# Editing a nanobody against a DUF982 domain-containing protein

The target is a DUF982 domain-containing protein from Rhizobiaceae.

Target sequence: MLINTWSRPVQIELGPSGSRSVNGPFEAMIYLTDLWPNRSGLHFIRARNACKAAVAGRKNPEDARSEFLAAAKEIQDATR

Starting nanobody, numbered sequentially rather than by an antibody scheme: EVQLVESGGGLVQPGGSLRLSCAASGRTDSIIYMAWYRQAPGKGRELVAGIFGYTITNYADSVKGRFTISRDNAKNTLYLQMNSLRPEDTAVYYCVAATSVYSSNGTIRESEIDYWGQGTLVTVSS

All structures and binding effects here are model predictions, and experiments might show something different.

## Round 1

In the binder's CDR2, T55 rests against target D34 and hydrogen-bonds to it through backbone and side chain. In CDR3, S104 contacts target N4. What does T55S+S104L do?

Result: Predicted binding is essentially unchanged, so the starting design remains the parent sequence, the one on which edits are made. S55 keeps both hydrogen bonds but loses the packing, L104 additionally reaches target L2, and binder V101 loses its packing against target E27. Serine's hydroxyl appears able to stand in for threonine's.

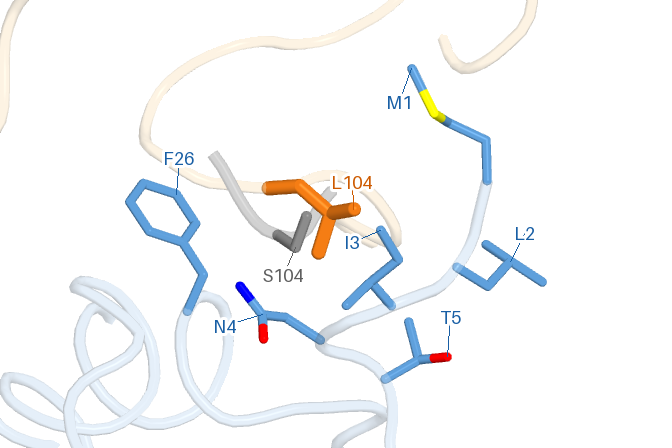
S104L is shown with the old side chain in gray, the new one in orange, and target residues including L2 and N4 in blue. Each close-up shows one of several predicted models, with close polar atoms joined by dashes; the text counts only contacts that most of the models share.

## Round 2

Binder D29 in CDR1 contacts target P16, hydrogen-bonds to S17 and R20, and forms a salt bridge with R20. Binder G53 in CDR2 grazes target I30 and D34. How does D29S+G53D fare?

Result: Computed binding goes down sharply, and the binder cannot be placed reliably. Serine cannot form the salt bridge, and D53 would put a negative charge near target D34. Either could be responsible.

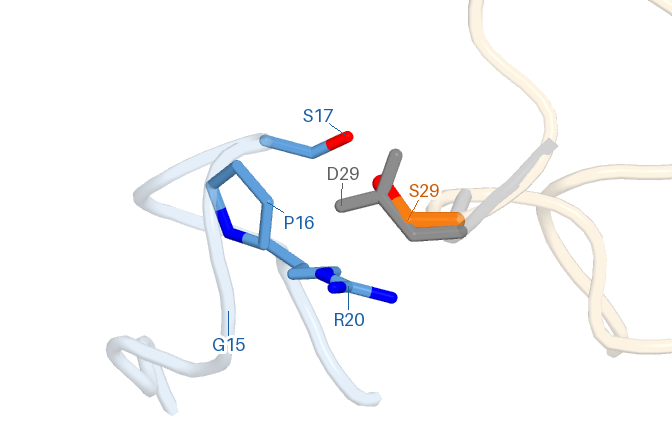
D29S, laid onto the earlier design's pose, is shown with target P16, S17 and R20.

## Round 3

Binder I32 in CDR1 lies against E27, I30 and Y31 on a target helix. Binder Y54 in CDR2 contacts target D34 and L35, with a backbone hydrogen bond to D34. What follows from I32M+Y54K?

Result: The pair is predicted to be deleterious and yields no dependable structure of the complex. Trading a branched side chain and a ring for flexible chains may loosen the fit, though the two effects cannot be separated.

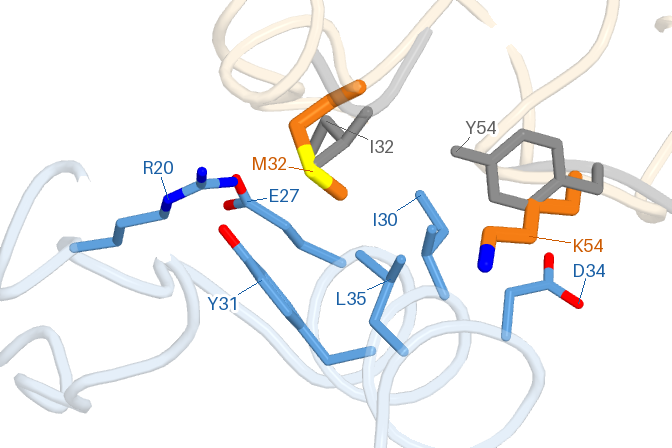
I32M+Y54K is shown with target E27, I30, Y31, D34 and L35.

## Round 4

Binder V101 in CDR3 nestles against target F26, E27 and I30, and its backbone hydrogen-bonds to E27. What is the effect of V101P?

Result: Predicted binding is reduced, and the binding geometry is uncertain. Proline has no backbone NH to donate, so it probably forfeits the hydrogen bond to target E27.

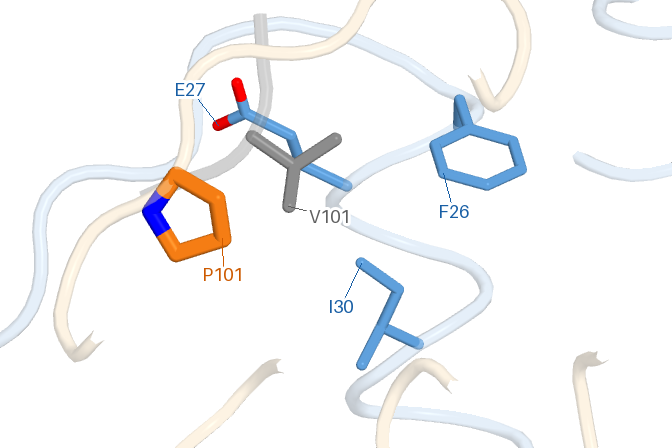
V101P appears beside target F26, E27 and I30.

## Round 5

The same binder valine touches both the acidic E27 and the nonpolar F26 and I30 of the target. What happens with V101K?

Result: Predicted binding is greatly reduced, with no trustworthy placement. Lysine could in principle pair with E27, but the cost of burying a long, charged side chain against F26 and I30 likely dominates.

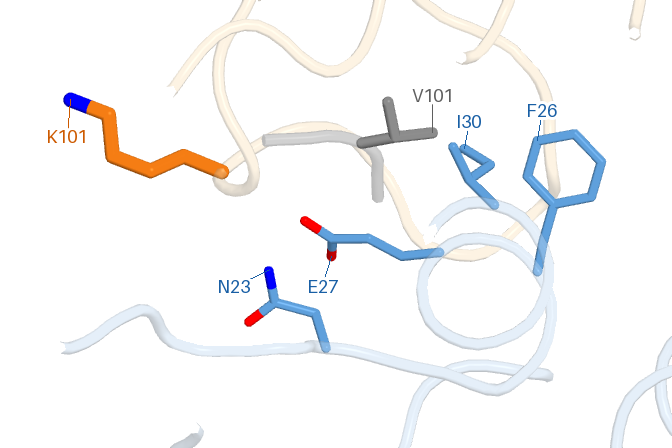
V101K appears with target N23, F26, E27 and I30.

## Round 6

Binder F52 in CDR2 also leans on target F26 and I30. How does F52M compare with the parent sequence?

Result: It is inferior by the score, and its contacts cannot be assigned with confidence. Methionine is nonpolar too, which suggests that this patch favors the broad, rigid face of an aromatic ring.

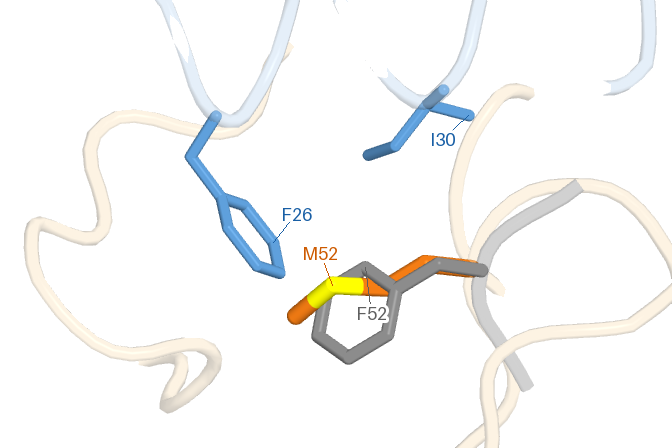
F52M is drawn next to target F26 and I30.

## Round 7

Binder S100 in CDR3 makes only glancing contact with target N23 and E27. What does S100L do?

Result: The edit is predicted to be strongly deleterious, and no reliable complex emerges. Leucine may crowd these polar target residues and shield them from water while offering no hydrogen bond in return.

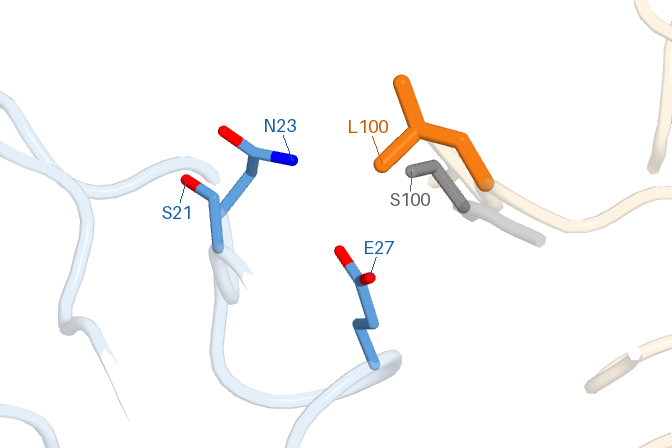
S100L is shown with target S21, N23 and E27.

## Round 8

Binder S104 sits against N4 in a target loop. What happens when S104G removes its side chain?

Result: The edit is predicted to be about neutral, and the parent sequence stays. G104 only brushes target N4, F26 and V55, and binder V101 loses its packing against target E27. The serine's contact seems to contribute little.

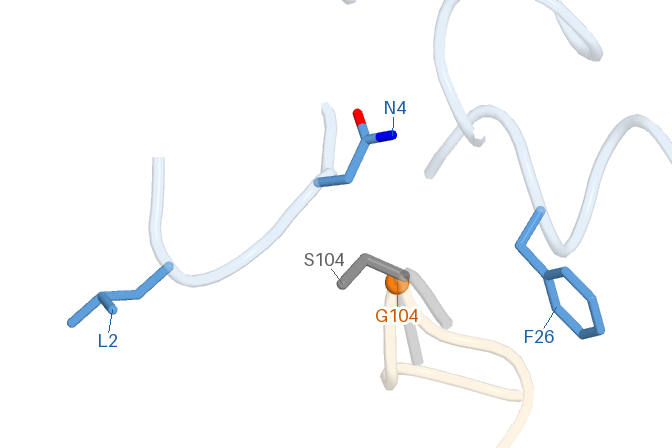
S104G is shown with target L2, N4 and F26.

## Round 9

Binder T55 touches and hydrogen-bonds to target D34, while binder S100 skims target N23 and E27. How does T55S+S100R fare?

Result: Predicted binding is improved, and this becomes the parent sequence. R100 lies against target E27 and forms a salt bridge with it, and S55 keeps both hydrogen bonds to target D34. Binder V101 and Y102 lose their packing against target E27 and N23, respectively. Charge pairing is a plausible explanation that also fits leucine's result at 100, although neither edit is tested alone.

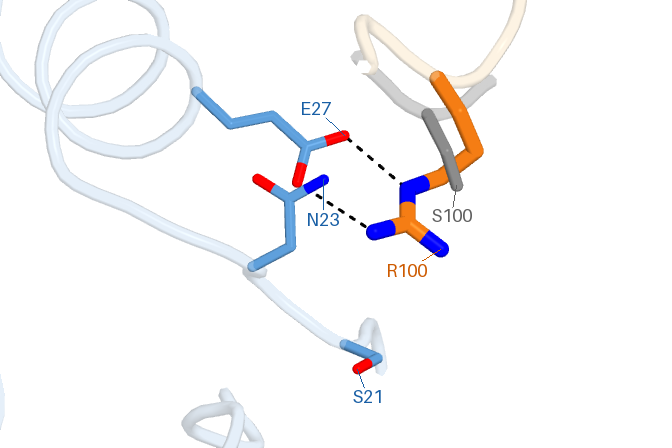
S100R is shown with target S21, N23 and E27.

## Round 10

Binder D29 has its polar links to target S17 and R20, and binder Y54 rests on target D34 and L35. What follows from D29Y+Y54W?

Result: Computed binding goes down. Y29 retains only the backbone hydrogen bond to target R20. W54 adds a hydrogen bond to the backbone of target D34 but leaves L35. The lost aspartate network is a likely cost, and the tryptophan may contribute.

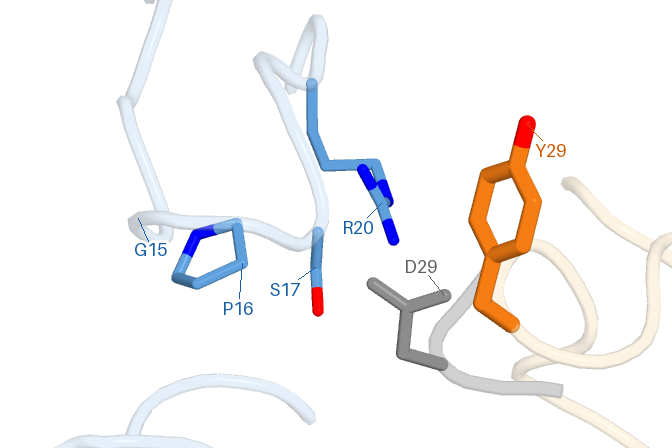
D29Y is drawn with target P16, S17 and R20.

## Round 11

The ring of binder F52 meets target F26 and I30. What does adding a hydroxyl through F52Y do?

Result: The edit is predicted to be beneficial and joins the parent sequence. Y52 keeps both contacts, and binder Y102 gains a backbone hydrogen bond to target N23. The hydroxyl has no evident partner on the target, so it may act indirectly, perhaps by settling CDR3.

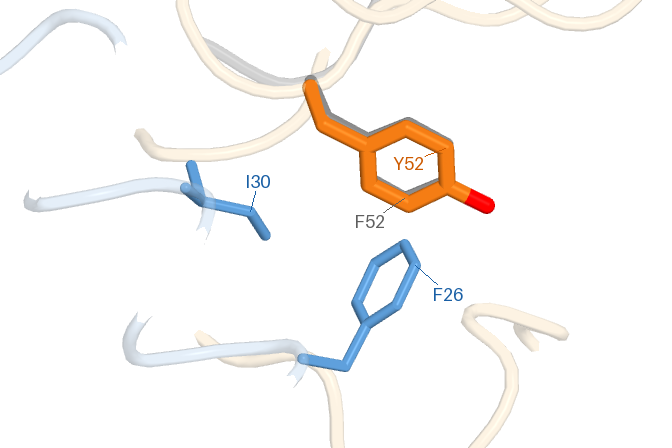
F52Y is drawn next to target F26 and I30.

## Round 12

In the binder's CDR3, S103 grazes target F26 and S104 contacts target N4. What is the effect of S103Y+S104F?

Result: Predicted binding is reduced. Y103 reaches target F26 and V55, and F104 meets target L2 instead of N4. However, binder R100 loses its packing against target E27, and binder Y102 its hydrogen bond to target N23. Accommodating the rings may pull the loop away from more useful contacts.

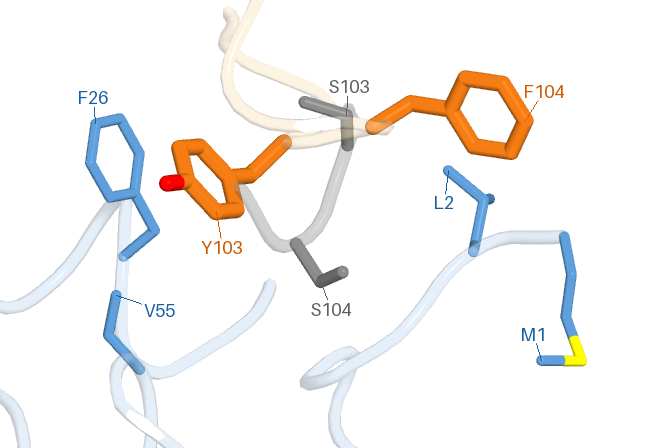
S103Y+S104F is shown with target L2, F26 and V55, with the old binder laid onto the new pose.

## Round 13

Binder I56 in CDR2 rests on target T33, and binder N105 in CDR3 lightly touches target F26. How does I56V+N105Y fare?

Result: It is far inferior by the score. V56 only skims target D34, and Y105 only skims target F26 and V55. Binder R100, V101 and Y102 lose contacts with target S21, I30 and N23, respectively. The shorter valine may leave a gap, while the tyrosine may displace CDR3.

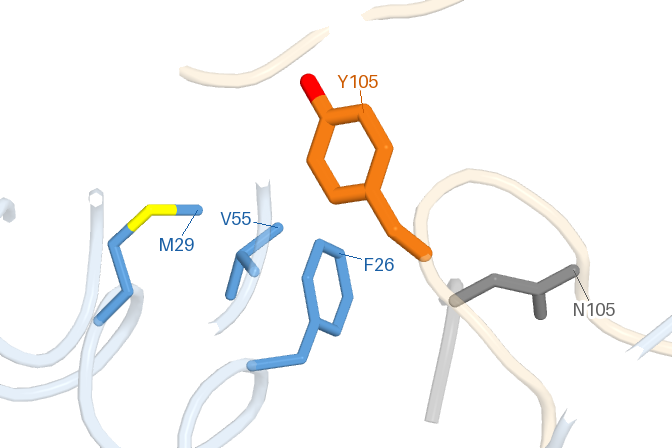
N105Y appears with target F26, M29 and V55.

## Round 14

Binder G53 sits just within reach of target I30 and D34, and binder S55 hydrogen-bonds to D34. What does G53N+S55K do?

Result: The pair is predicted to be deleterious despite several added contacts. N53 meets target I30 and L35 and hydrogen-bonds to D34. K55 lies against target T33 and D34, but lacks serine's hydrogen bonds and approaches the positive target R39. Binder D29 also loses its hold on target P16 and S17. Repulsion and lost hydrogen bonds probably outweigh the extra packing.

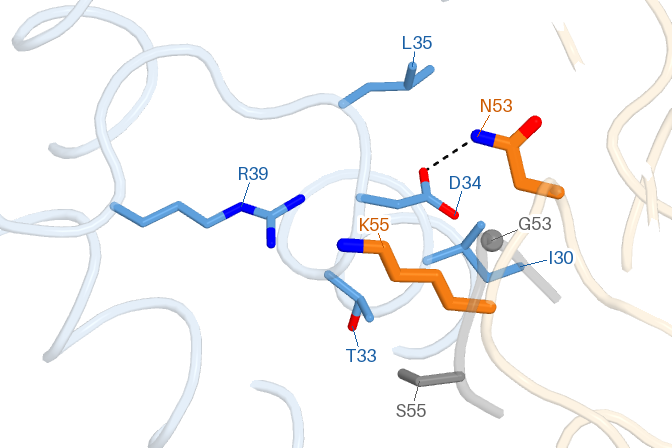
G53N+S55K is shown with target I30, T33, D34, L35 and R39.

## Round 15

Binder D29 engages target P16, S17 and R20, whereas binder N105 hardly reaches target F26. What happens with D29F+N105I?

Result: Computed binding goes down. F29 still touches target S17 and keeps the backbone bond to R20, but the side-chain hydrogen bonds and salt bridge vanish. I105 settles against target F26, and packing shifts elsewhere, with binder R100 losing it at target S21 and E27. As in round 10, losing the aspartate may matter, but it is not the only edit.

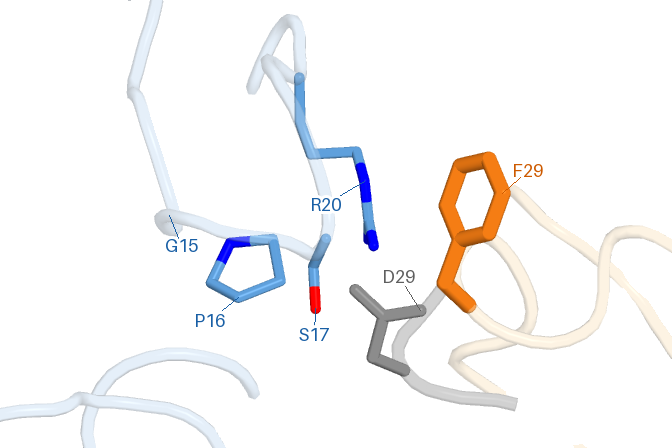
D29F is drawn with target P16, S17 and R20.

## Round 16

Binder S30 in CDR1 brushes target S17 and R20, and binder Y52 covers target F26 and I30. What follows from S30G+Y52F?

Result: Predicted binding is reduced. Both positions keep their contacts, yet binder D29 loses its salt bridge to target R20, binder R100 its contact with target S21, and binder Y102 its hydrogen bond to target N23. Undoing round 11 probably accounts for some of this, and glycine may also loosen CDR1.

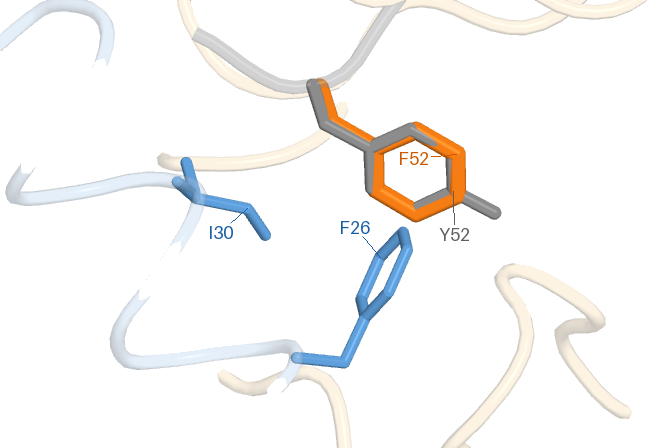
Y52F appears beside target F26 and I30.

## Round 17

Binder S30 makes faint contact with target strand residues S17 and R20, and binder S104 touches target N4. How does S30R+S104G compare?

Result: Computed binding goes up, and both edits enter the parent sequence. R30 hydrogen-bonds to the backbone of target S17 and S19 and lies along R20, despite their like charges. G104 grazes target N4, T5 and F26, and binder D29 leaves target P16. Since S104G alone is neutral in an earlier parent sequence, the arginine's new hydrogen bonds are the likelier source of the gain.

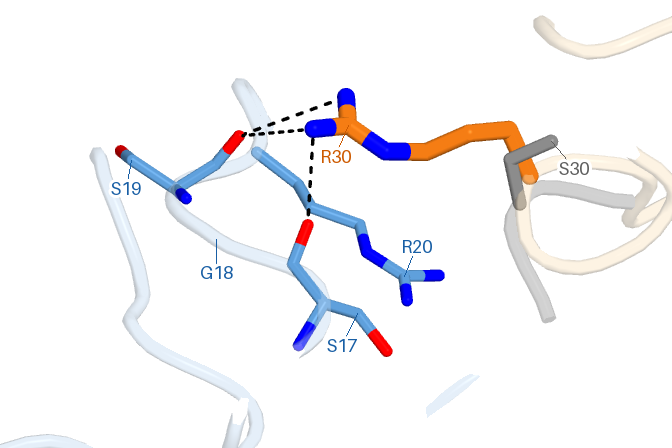
S30R is shown with target S17, G18, S19 and R20.

## Round 18

Binder G106 in CDR3 just reaches target F26. What is the effect of G106I?

Result: Predicted binding is greatly reduced. I106 does rest on F26, but binder I56 and V101 lose target M29 and I30, respectively, and binder Y102 loses its hydrogen bond to target N23. The loop may need glycine's small size or backbone freedom here.

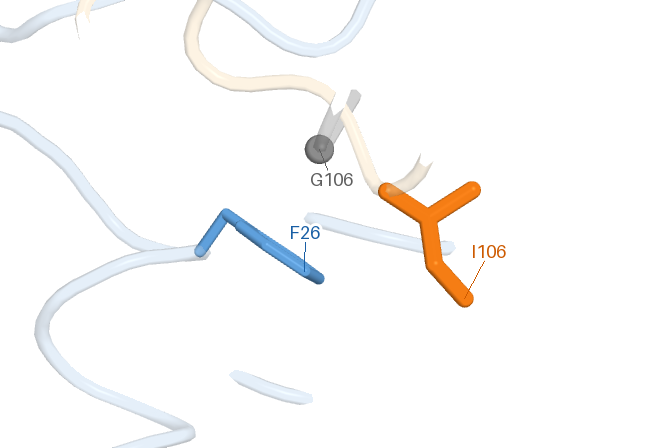
G106I is drawn next to target F26.

## Round 19

Binder S55 hydrogen-bonds to target D34, and binder G106 lies at the edge of target F26. What does S55E+G106L do?

Result: The pair is predicted to be strongly deleterious, leaving the binder's position unresolved. Glutamate may repel target D34, and leucine may disturb CDR3 as isoleucine seems to in round 18. Their separate shares are unknown.

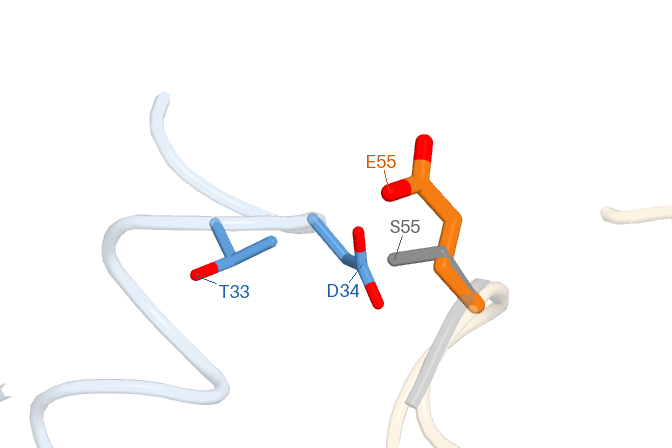
S55E is shown with target T33 and D34.

## What this target wants from a binder

The best design comes from round 17 and carries S30R+F52Y+T55S+S100R+S104G. Its predicted binding is greatly improved over the start, and its interface is modelled with confidence.

Final sequence: EVQLVESGGGLVQPGGSLRLSCAASGRTDRIIYMAWYRQAPGKGRELVAGIYGYSITNYADSVKGRFTISRDNAKNTLYLQMNSLRPEDTAVYYCVAATRVYSGNGTIRESEIDYWGQGTLVTVSS

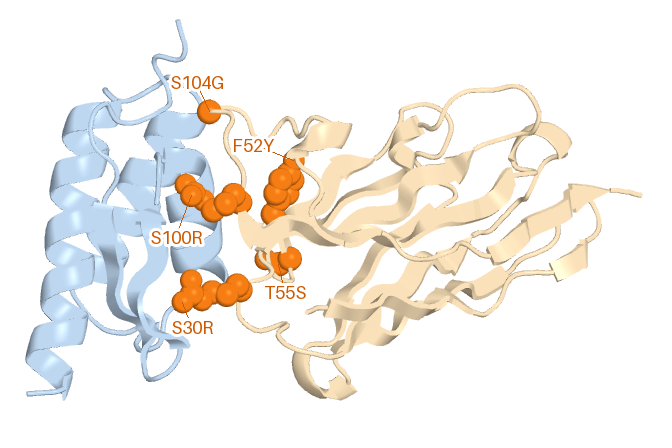
The final complex is shown with the target in pale blue, the binder in pale orange, and side chains that differ from the start as orange spheres.

The predictions favor nonpolar packing on the target helix around F26 and I30. The binder supplies it through the branched I32 and V101 and an aromatic ring at 52, preferably tyrosine. Binder I56 extends the contact to target M29 and T33, and binder Y54 to target D34 and L35.

Around that patch, they favor matched polar partners: arginine at binder 100 for target E27, a small hydroxyl side chain at binder 55 for target D34, and arginine at binder 30 for the target backbone at S17 and S19. The backbones of binder V101 and Y102 hold target N23. Binder D29 seems worth keeping, though it is only ever replaced alongside another edit, and its one clear contact in the final model is a backbone hydrogen bond to target R20.

On the binder, the predictions disfavor methionine at 52, leucine at 100, proline or lysine at 101, and bulk at 106. Paired edits also caution against charge at 55, larger residues at 53, and rings at 103 to 105, while position 104 tolerates glycine. Added nonpolar contact appears to be a poor trade when it costs CDR3 its existing hold on target N23, E27 and I30.